# Interface substitutions in a minibinder against CheW

The site on the chemotaxis protein CheW from Sphingorhabdus poses a mixed chemical problem. Its strands and loops present aliphatic side chains and prolines alongside arginines, a serine and a histidine, so a binder has to cover nonpolar surface while accommodating groups that are costly to strip of water.

Target sequence: MSNKLYLMADLAGSRVAIDSRHVESIVHLPDVVPVPMCDPSIAGIFALRSRVLTLIDTQFLITGVQQPAHKGTLAVVTEIAGHQYGLLVDKVHDVVPIAIAQAESNILPPTAWNRYVDQVAAHQGELVMILKTEALVSGQPALAA

Starting minibinder, 76 residues: PSFEEIYEEFKRKVLEYKKKYLRLLKETGDEAYVLMMVPSVNSLISETEKKYGLSEKEAKKLGKFAKEQIEEVMKQ

Predicted structure:
Amino acid sequence: MSNKLYLMADLAGSRVAIDSRHVESIVHLPDVVPVPMCDPSIAGIFALRSRVLTLIDTQFLITGVQQPAHKGTLAVVTEIAGHQYGLLVDKVHDVVPIAIAQAESNILPPTAWNRYVDQVAAHQGELVMILKTEALVSGQPALAA
Amino acid sequence: PSFEEIYEEFKRKVLEYKKKYLRLLKETGDEAYVLMMVPSVNSLISETEKKYGLSEKEAKKLGKFAKEQIEEVMKQ
């Protein structure tokens, strides 16, 4: 049995867990440049320090309903395969250990979450959806050669 | 080279990426090419920072210019 550390958060009305190894920082967004010509799951782009990051509308991915993103909106900055992204979240909580052996492997997430949930686990008597962080950003372009 | 010279060369390279991805967008109709500028400019920023040992303030100017160029593409 191993315990991994997860950032607990709220997303699209549900409690989720994000692998803390993918979390670079938690920020209140600077100015967000909208990208109306792109996939609706792309909330925009923003500059953070010396980089330009794509902002993912995670609620849209789950529910098909976009959420507003503007200066001051909360986002989790992740790094996947050397690229950084902002993920919109409703709220963040503590970083906590979750025992993977206690995951509820026979409990399926709701259908809308199916692509984005690795498994369901119990934490303090509550069911928590452990996200596939990579799946949230999987549609984003890679560096062209 | 002075930072001004480094910054001018950086700007030229970003504008070449902008031209490339706008051409690809026009040829294919695939709007994903607009977002492909993001990894390209971040790689260029990393290369420039490493090559010349830029300060935090100097590197921030690179990111700001790159964001502005992507924003201009989005308005087309």
């Amino acid at each position: 049995m191993s315990n991994k550390l997860y950032l607990m958060a709220d997303l699209a009305g549900s409690r989720v867990a994000i692998d803390s190894r993918h979390v670079e920082s938690i920020v209140h967004l600077p100015d967000v440049v909208p990208v109306p010509m792109c996939d609706p799951s792309i909330a925009g782009i923003f500059a953070l320090r010396s980089r330009v990051l794509t902002l993912i509308d995670t609620q849209f991915l789950i529910t098909g309903v976009q959420q507003p993103a503007h200066k001051g909106t909360l986002a989790v900055v992740t790094e996947i395969a050397g690229h950084q992204y902002g993920l919109l979240v409703d709220k963040v909580h503590d970083v906590v250990p979750i025992a993977i052996a206690q995951a509820e492997s026979n409990i399926l997430p709701p259908t809308a979450w199916n692509r984005y949930v690795d498994q369901v686990a119990a934490h303090q008597g509550e069911l928590v959806m452990i996200l596939k962080t990579e799946a949230l950003v999987s549609g984003q372009p890679a560096l062209a050669a | 080279p002075s930072f001004e010279e480094i910054y001018e060369e950086f700007k030229r390279k970003v504008l070449e990426y902008k031209k490339k991805y706008l051409r690809l967008l026009k040829e294919t109709g695939d709007e994903a090419y607009v977002l492909m500028m993001v990894p390209s400019v971040n790689s260029l920023i990393s290369e420039t920072e490493k090559k010349y040992g830029l300060s935090e303030k100097e590197a921030k100017k690179l990111g700001k210019f790159a964001k502005e160029q992507i924003e201009e593409v989005m308005k087309q």

The starting design uses its second and third helices to cover nonpolar target residues, including V33, V35, I45 and V52, and to meet the polar target residues S50 and R51. All structures and effects on binding are computed rather than measured, and rest on how a predictive model judges the interface. Each mutant is built on, and compared with, the best design so far, called the reference.

## 1. M74W

M74W is predicted to impair binding severely. In the reference, this helix 3 methionine rests against target V35, whereas the mutant cannot be placed on the target with confidence. A rigid indole may be too large for the space, although no reliable contacts are available to confirm this.

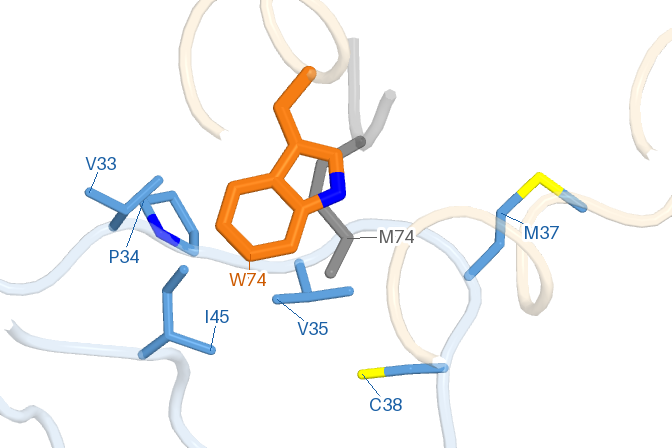
M74W near target V33, P34, V35, M37, C38 and I45, with the old side chain gray, the new one orange and target residues blue. Each close-up shows one of several predicted models, with close polar atoms joined by dashes; a bond that most other predictions lack is treated as absent in the text.

## 2. S46D

Predicted binding by the S46D mutant resembles that of the reference. On helix 2, the serine's hydrogen bond to target R51 becomes a salt bridge, and binder M74 gains a contact with target V33. The cost of desolvating a carboxylate may offset the charge pairing. S46 is retained.

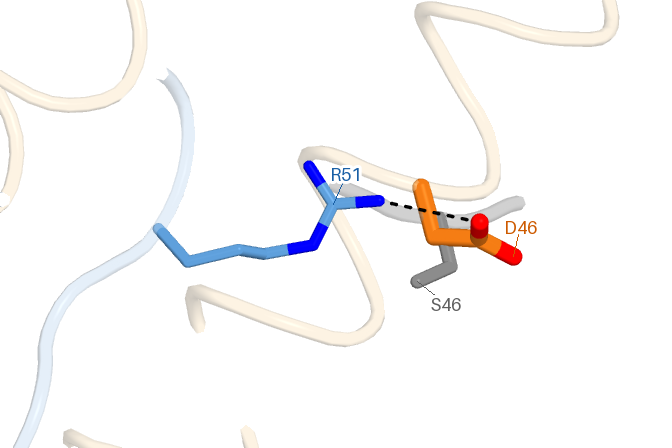
S46D beside target R51.

## 3. E31P

Swapped into the reference, E31P boosts modelled binding. The helix 2 glutamate touches target M37, while proline lies against both M37 and C38. A compact, uncharged residue plausibly suits this nonpolar loop better than a carboxylate does. E31P is carried forward.

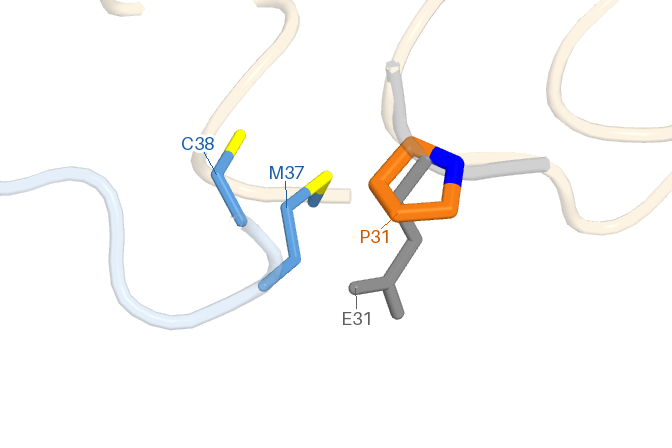
E31P with target M37 and C38.

## 4. P31I/V41M

Relative to the reference, P31I/V41M weakens the predicted association. Binder I31 keeps target C38 but trades M37 for V35. Also on helix 2, V41 only grazes target V52, and methionine there finds no lasting partner. Among other shifts, binder S46 loses its hydrogen bond to target R51. The branched isoleucine may seat the helix differently, but the two effects cannot be separated, and neither substitution is kept.

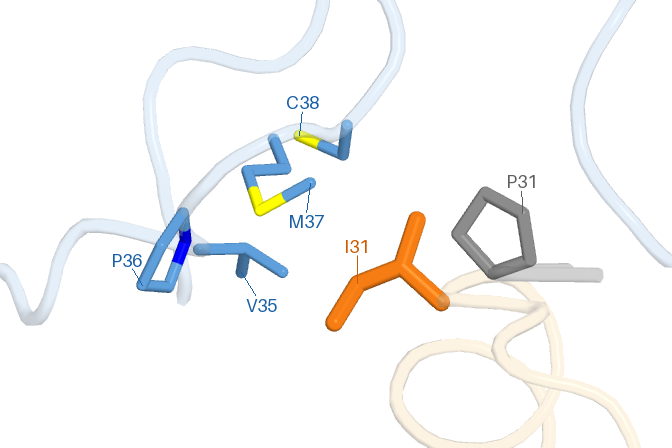
P31I with target V35, P36, M37 and C38.

## 5. N42Y/K60S

N42Y/K60S is expected to impair binding greatly. In the reference, N42 on helix 2 lies against target R51 and hydrogen-bonds to the backbone of target V52, while K60 on helix 3 touches target R49. The mutant has no reliable bound arrangement. Tyrosine is unlikely to reproduce the short amide's backbone bond, though K60S may also contribute. The reference stands.

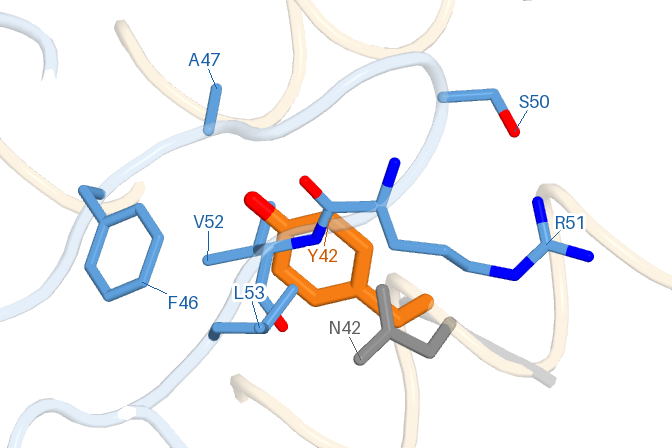
N42Y laid onto the earlier design's pose, with target F46, A47, S50, R51, V52 and L53.

## 6. I70V

Computed binding by the I70V mutant is about level with that of the reference. Both side chains reach target I45 from helix 3, suggesting that one methyl group is dispensable. Elsewhere, binder I45 shifts from target S50 to R51, binder E49 loses its hydrogen bond to target S50, and binder K67 leaves target V33. I70 stays.

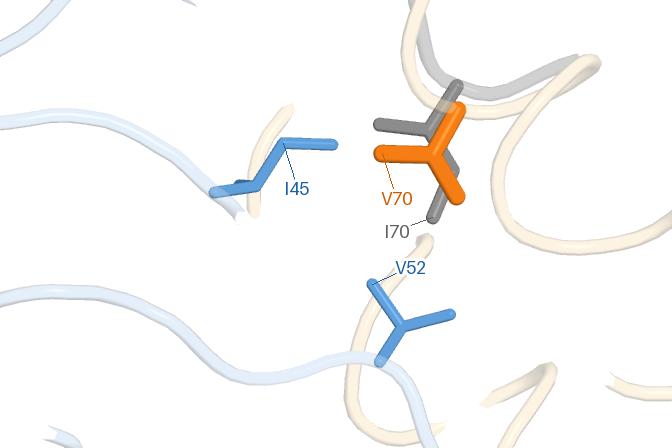
I70V with target I45 and V52.

## 7. S40I/M74K

Introduced into the reference, S40I/M74K sharply impairs predicted binding. Binder S40 has no persistent target contact, whereas M74 sits against target V35 and I45. The mutant's placement is too uncertain to assign contacts. Putting a charge against aliphatic side chains is a likely penalty, but S40I is not tested alone. Both substitutions are dropped.

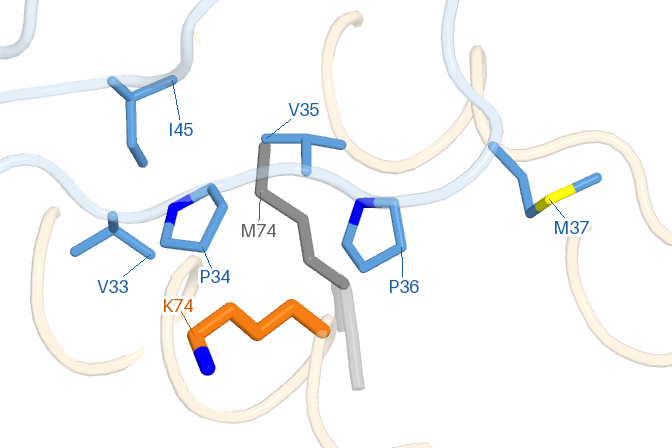
M74K among target V33, P34, V35, P36, M37 and I45.

## 8. M74I

Compared with the reference, M74I greatly strengthens the modelled association. Isoleucine keeps target V35 and I45 and adds P36, and binder V34 now reaches target V35. The gain comes despite lost contacts from binder L35, K60 and K67. A compact, branched hydrocarbon probably fits this patch closely and gives up less flexibility on binding than methionine does. M74I joins the reference.

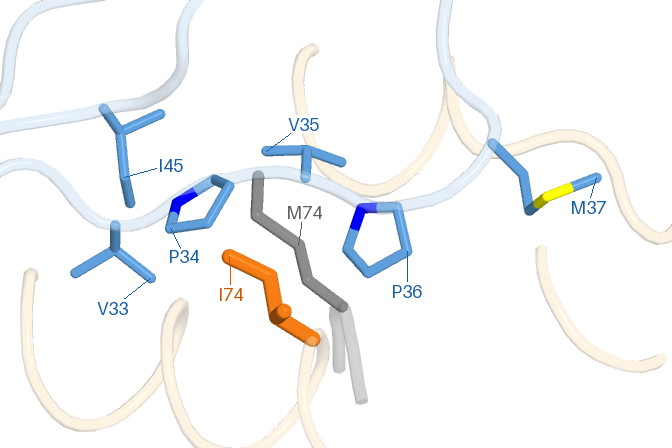
M74I among target V33, P34, V35, P36, M37 and I45.

## 9. A59L

A59L is predicted to impair binding markedly. Alanine and leucine alike only brush target S50 from helix 3. Binder I45 gains target R51 and binder E49 loses its hydrogen bond to target S50, but both changes are tolerated in mutant 6. The contacts therefore do not explain this result. A59 is retained.

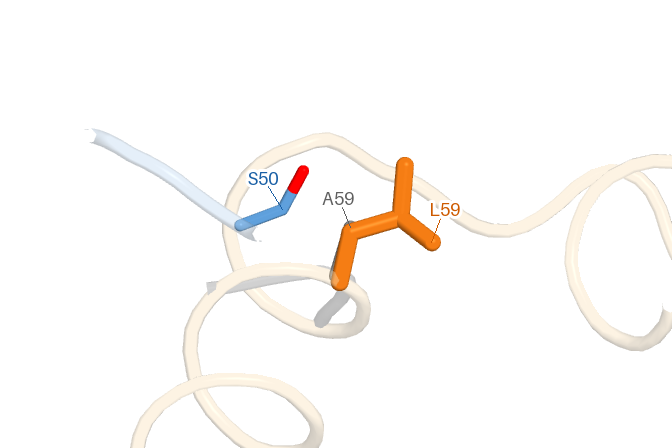
A59L beside target S50.

## 10. P39R

Predicted binding by the P39R mutant surpasses that of the reference. The helix 2 proline touches target L143, whereas arginine lies against target H83 and hydrogen-bonds to it. Other contacts rearrange, with binder L35 regaining target C38 and binder I70 reaching target V52, while binder I74 leaves target V35. Both the new polar bond and the removal of a proline from within a helix may help. P39R is carried forward.

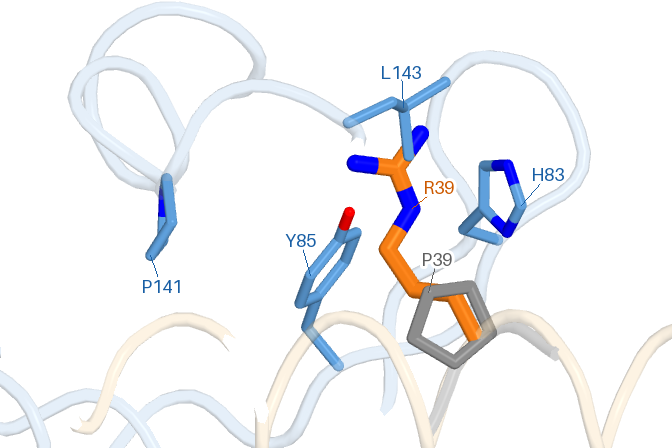
P39R with target H83, Y85, P141 and L143.

## 11. S43N

Placed in the reference, S43N does not appreciably alter computed binding. Serine and asparagine both skim target H83 from helix 2, and no other contact changes, as would be expected of small polar residues at the rim of an interface. S43 stays.

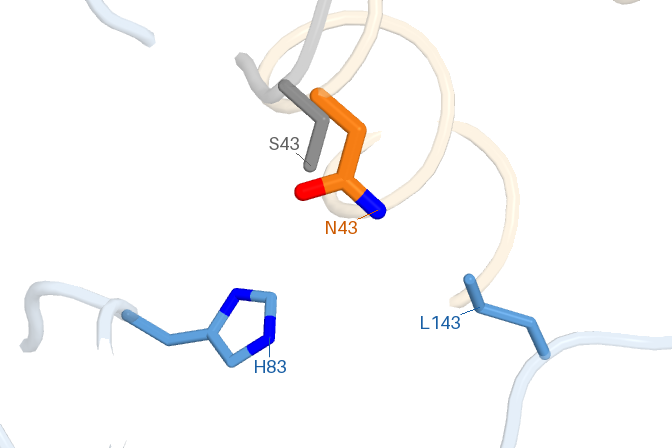
S43N with target H83 and L143.

## 12. S43K/I45R

Relative to the reference, S43K/I45R greatly weakens the predicted association. Binder K43 makes fuller contact with target H83. On helix 2, binder I45 rests on target R51, and the arginine replacing it bonds to the backbone of target S50 but brings a like charge close to R51. Binder N42, S46 and E49 all lose their interactions with that target arginine. Repulsion or crowding probably breaks this network, although a role for S43K is not excluded. Neither substitution is kept.

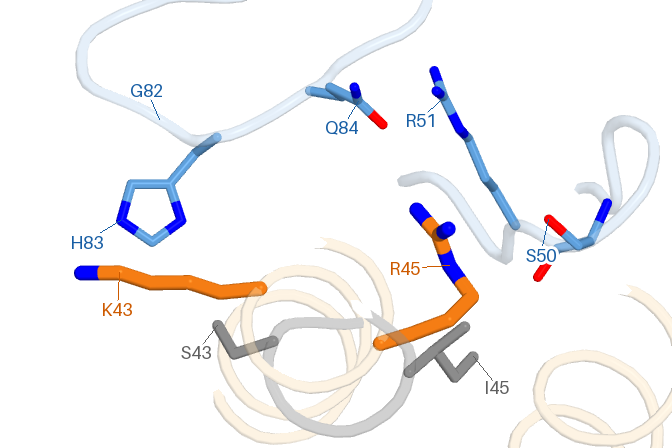
I45R and S43K with target S50, R51, G82, H83 and Q84.

## 13. P31G/K67Y

P31G/K67Y is expected to improve binding. Glycine exchanges the proline's packing against target M37 and C38 for a backbone-to-backbone hydrogen bond with M37. On helix 3, tyrosine keeps the lysine's contacts with target A47 and V52 and extends to target I45 and F46. Binder I74 also gains target V33. Closer backbone approach and broader aromatic coverage are both plausible benefits, and their shares are unresolved. Both substitutions enter the reference.

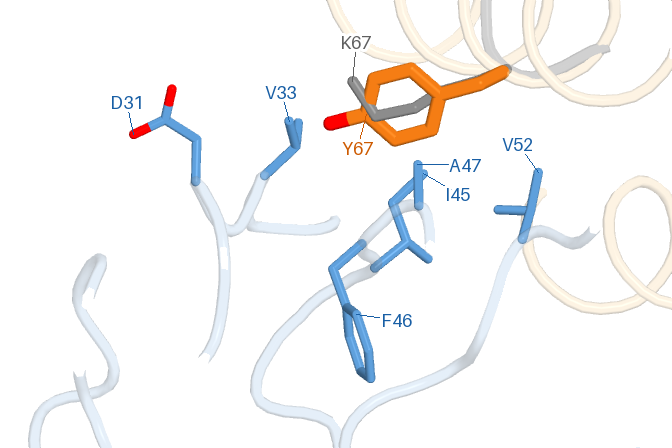
K67Y with target D31, V33, I45, F46, A47 and V52.

## 14. L35E

Modelled binding by the L35E mutant trails that of the reference. Leucine on helix 2 contacts target C38 and I42, while glutamate keeps I42 and exchanges C38 for P141. These nonpolar partners presumably offer a carboxylate little in return for lost hydration. L35 is retained.

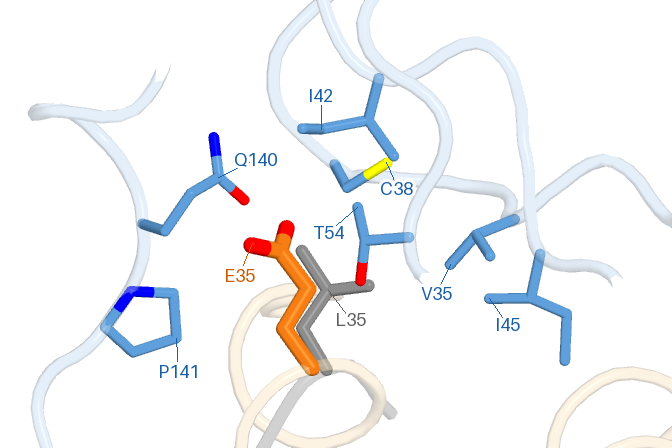
L35E with target V35, C38, I42, I45, T54, Q140 and P141.

## 15. R39M/I45S

Swapped into the reference, R39M/I45S strongly impairs predicted binding. Binder R39 here hydrogen-bonds to target H83 and the backbone of target L143. Methionine touches both, along with target P141, but makes neither bond. Binder S45 gives up the isoleucine's contact with target R51 for packing and a backbone hydrogen bond at target S50, and binder Y67 loses target I45. The new contacts apparently fail to compensate, and either substitution could be responsible. The reference stands.

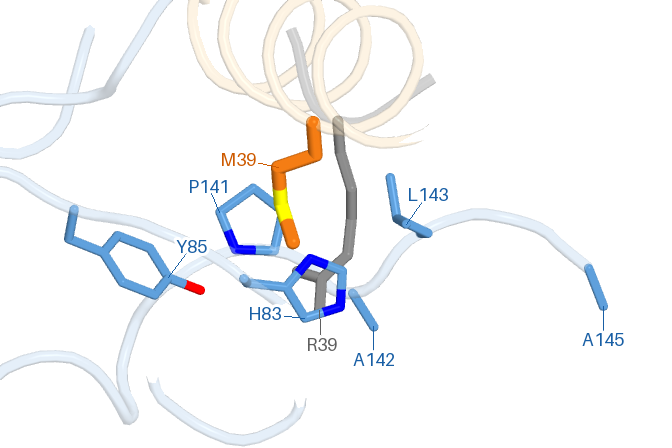
R39M with target H83, Y85, P141, A142, L143 and A145.

## 16. I45W

Compared with the reference, I45W severely weakens the computed association. Tryptophan touches target S50 as well as R51, yet that arginine loses its packing with binder N42, its hydrogen bond with binder S46 and its salt bridge with binder E49. The same losses occur in mutant 12, suggesting that bulk at this position can disrupt the network even without a charge. Isoleucine is retained.

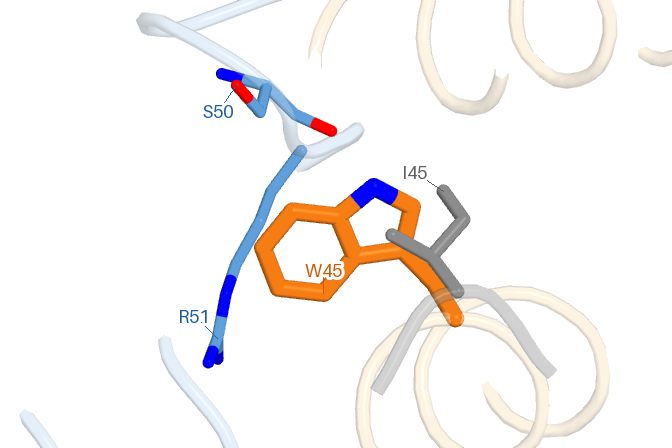
I45W beside target S50 and R51.

## 17. Y67V/I74L

Y67V/I74L is predicted to impair binding greatly. Of the tyrosine's partners, valine keeps only target V52, while leucine holds target V33 and I45 but loses P36. Binder I70 and E71 also part from target I45 and V33, respectively. Helix 3 appears to cover the nonpolar surface less completely, though the loss cannot be assigned to one substitution. Neither is kept.

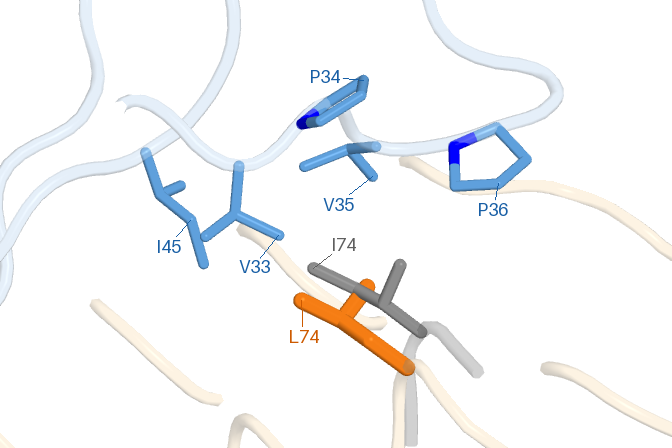
I74L with target V33, P34, V35, P36 and I45.

## What the predictions favor

The best design is mutant 13, which differs from the start by E31G/P39R/K67Y/M74I. Its predicted binding is far better than that of the starting design, and its interface is modelled with confidence.

Final sequence: PSFEEIYEEFKRKVLEYKKKYLRLLKETGDGAYVLMMVRSVNSLISETEKKYGLSEKEAKKLGKFAYEQIEEVIKQ

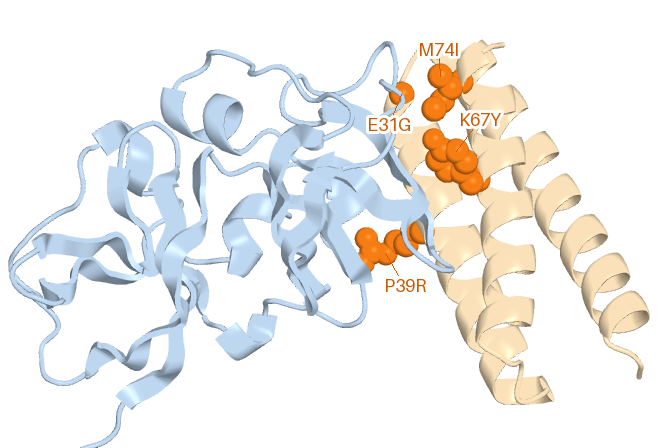
The whole final complex, with the target pale blue, the binder pale orange and side chains that differ from the start as orange spheres.

On binder helix 3, the predictions favor well-fitted nonpolar side chains. Isoleucine at position 74, against target V33, P36 and I45, gives the clearest single gain, while tryptophan fares badly there, as does lysine in a double mutant. Tyrosine at 67 spans target I45, F46, A47 and V52, although its support comes only from paired substitutions. Position 70 accepts isoleucine or valine. Leucine at 59 is disfavored for reasons the contacts leave open.

On binder helix 2, they favor a compact, uncharged residue at 31 beside target M37, either proline or, in combination with binder Y67, glycine. Leucine is preferred to glutamate at 35, and arginine at 39 supplies hydrogen bonds to target H83 and the L143 backbone.

Around target R51, the favored binder keeps a polar network intact: N42, which also bonds to the backbone of target V52, serine or aspartate at 46, and E49, with a medium-sized aliphatic residue at 45. Bulky or positively charged side chains at binder position 45 are best avoided, since the contacts they add come at the expense of that network.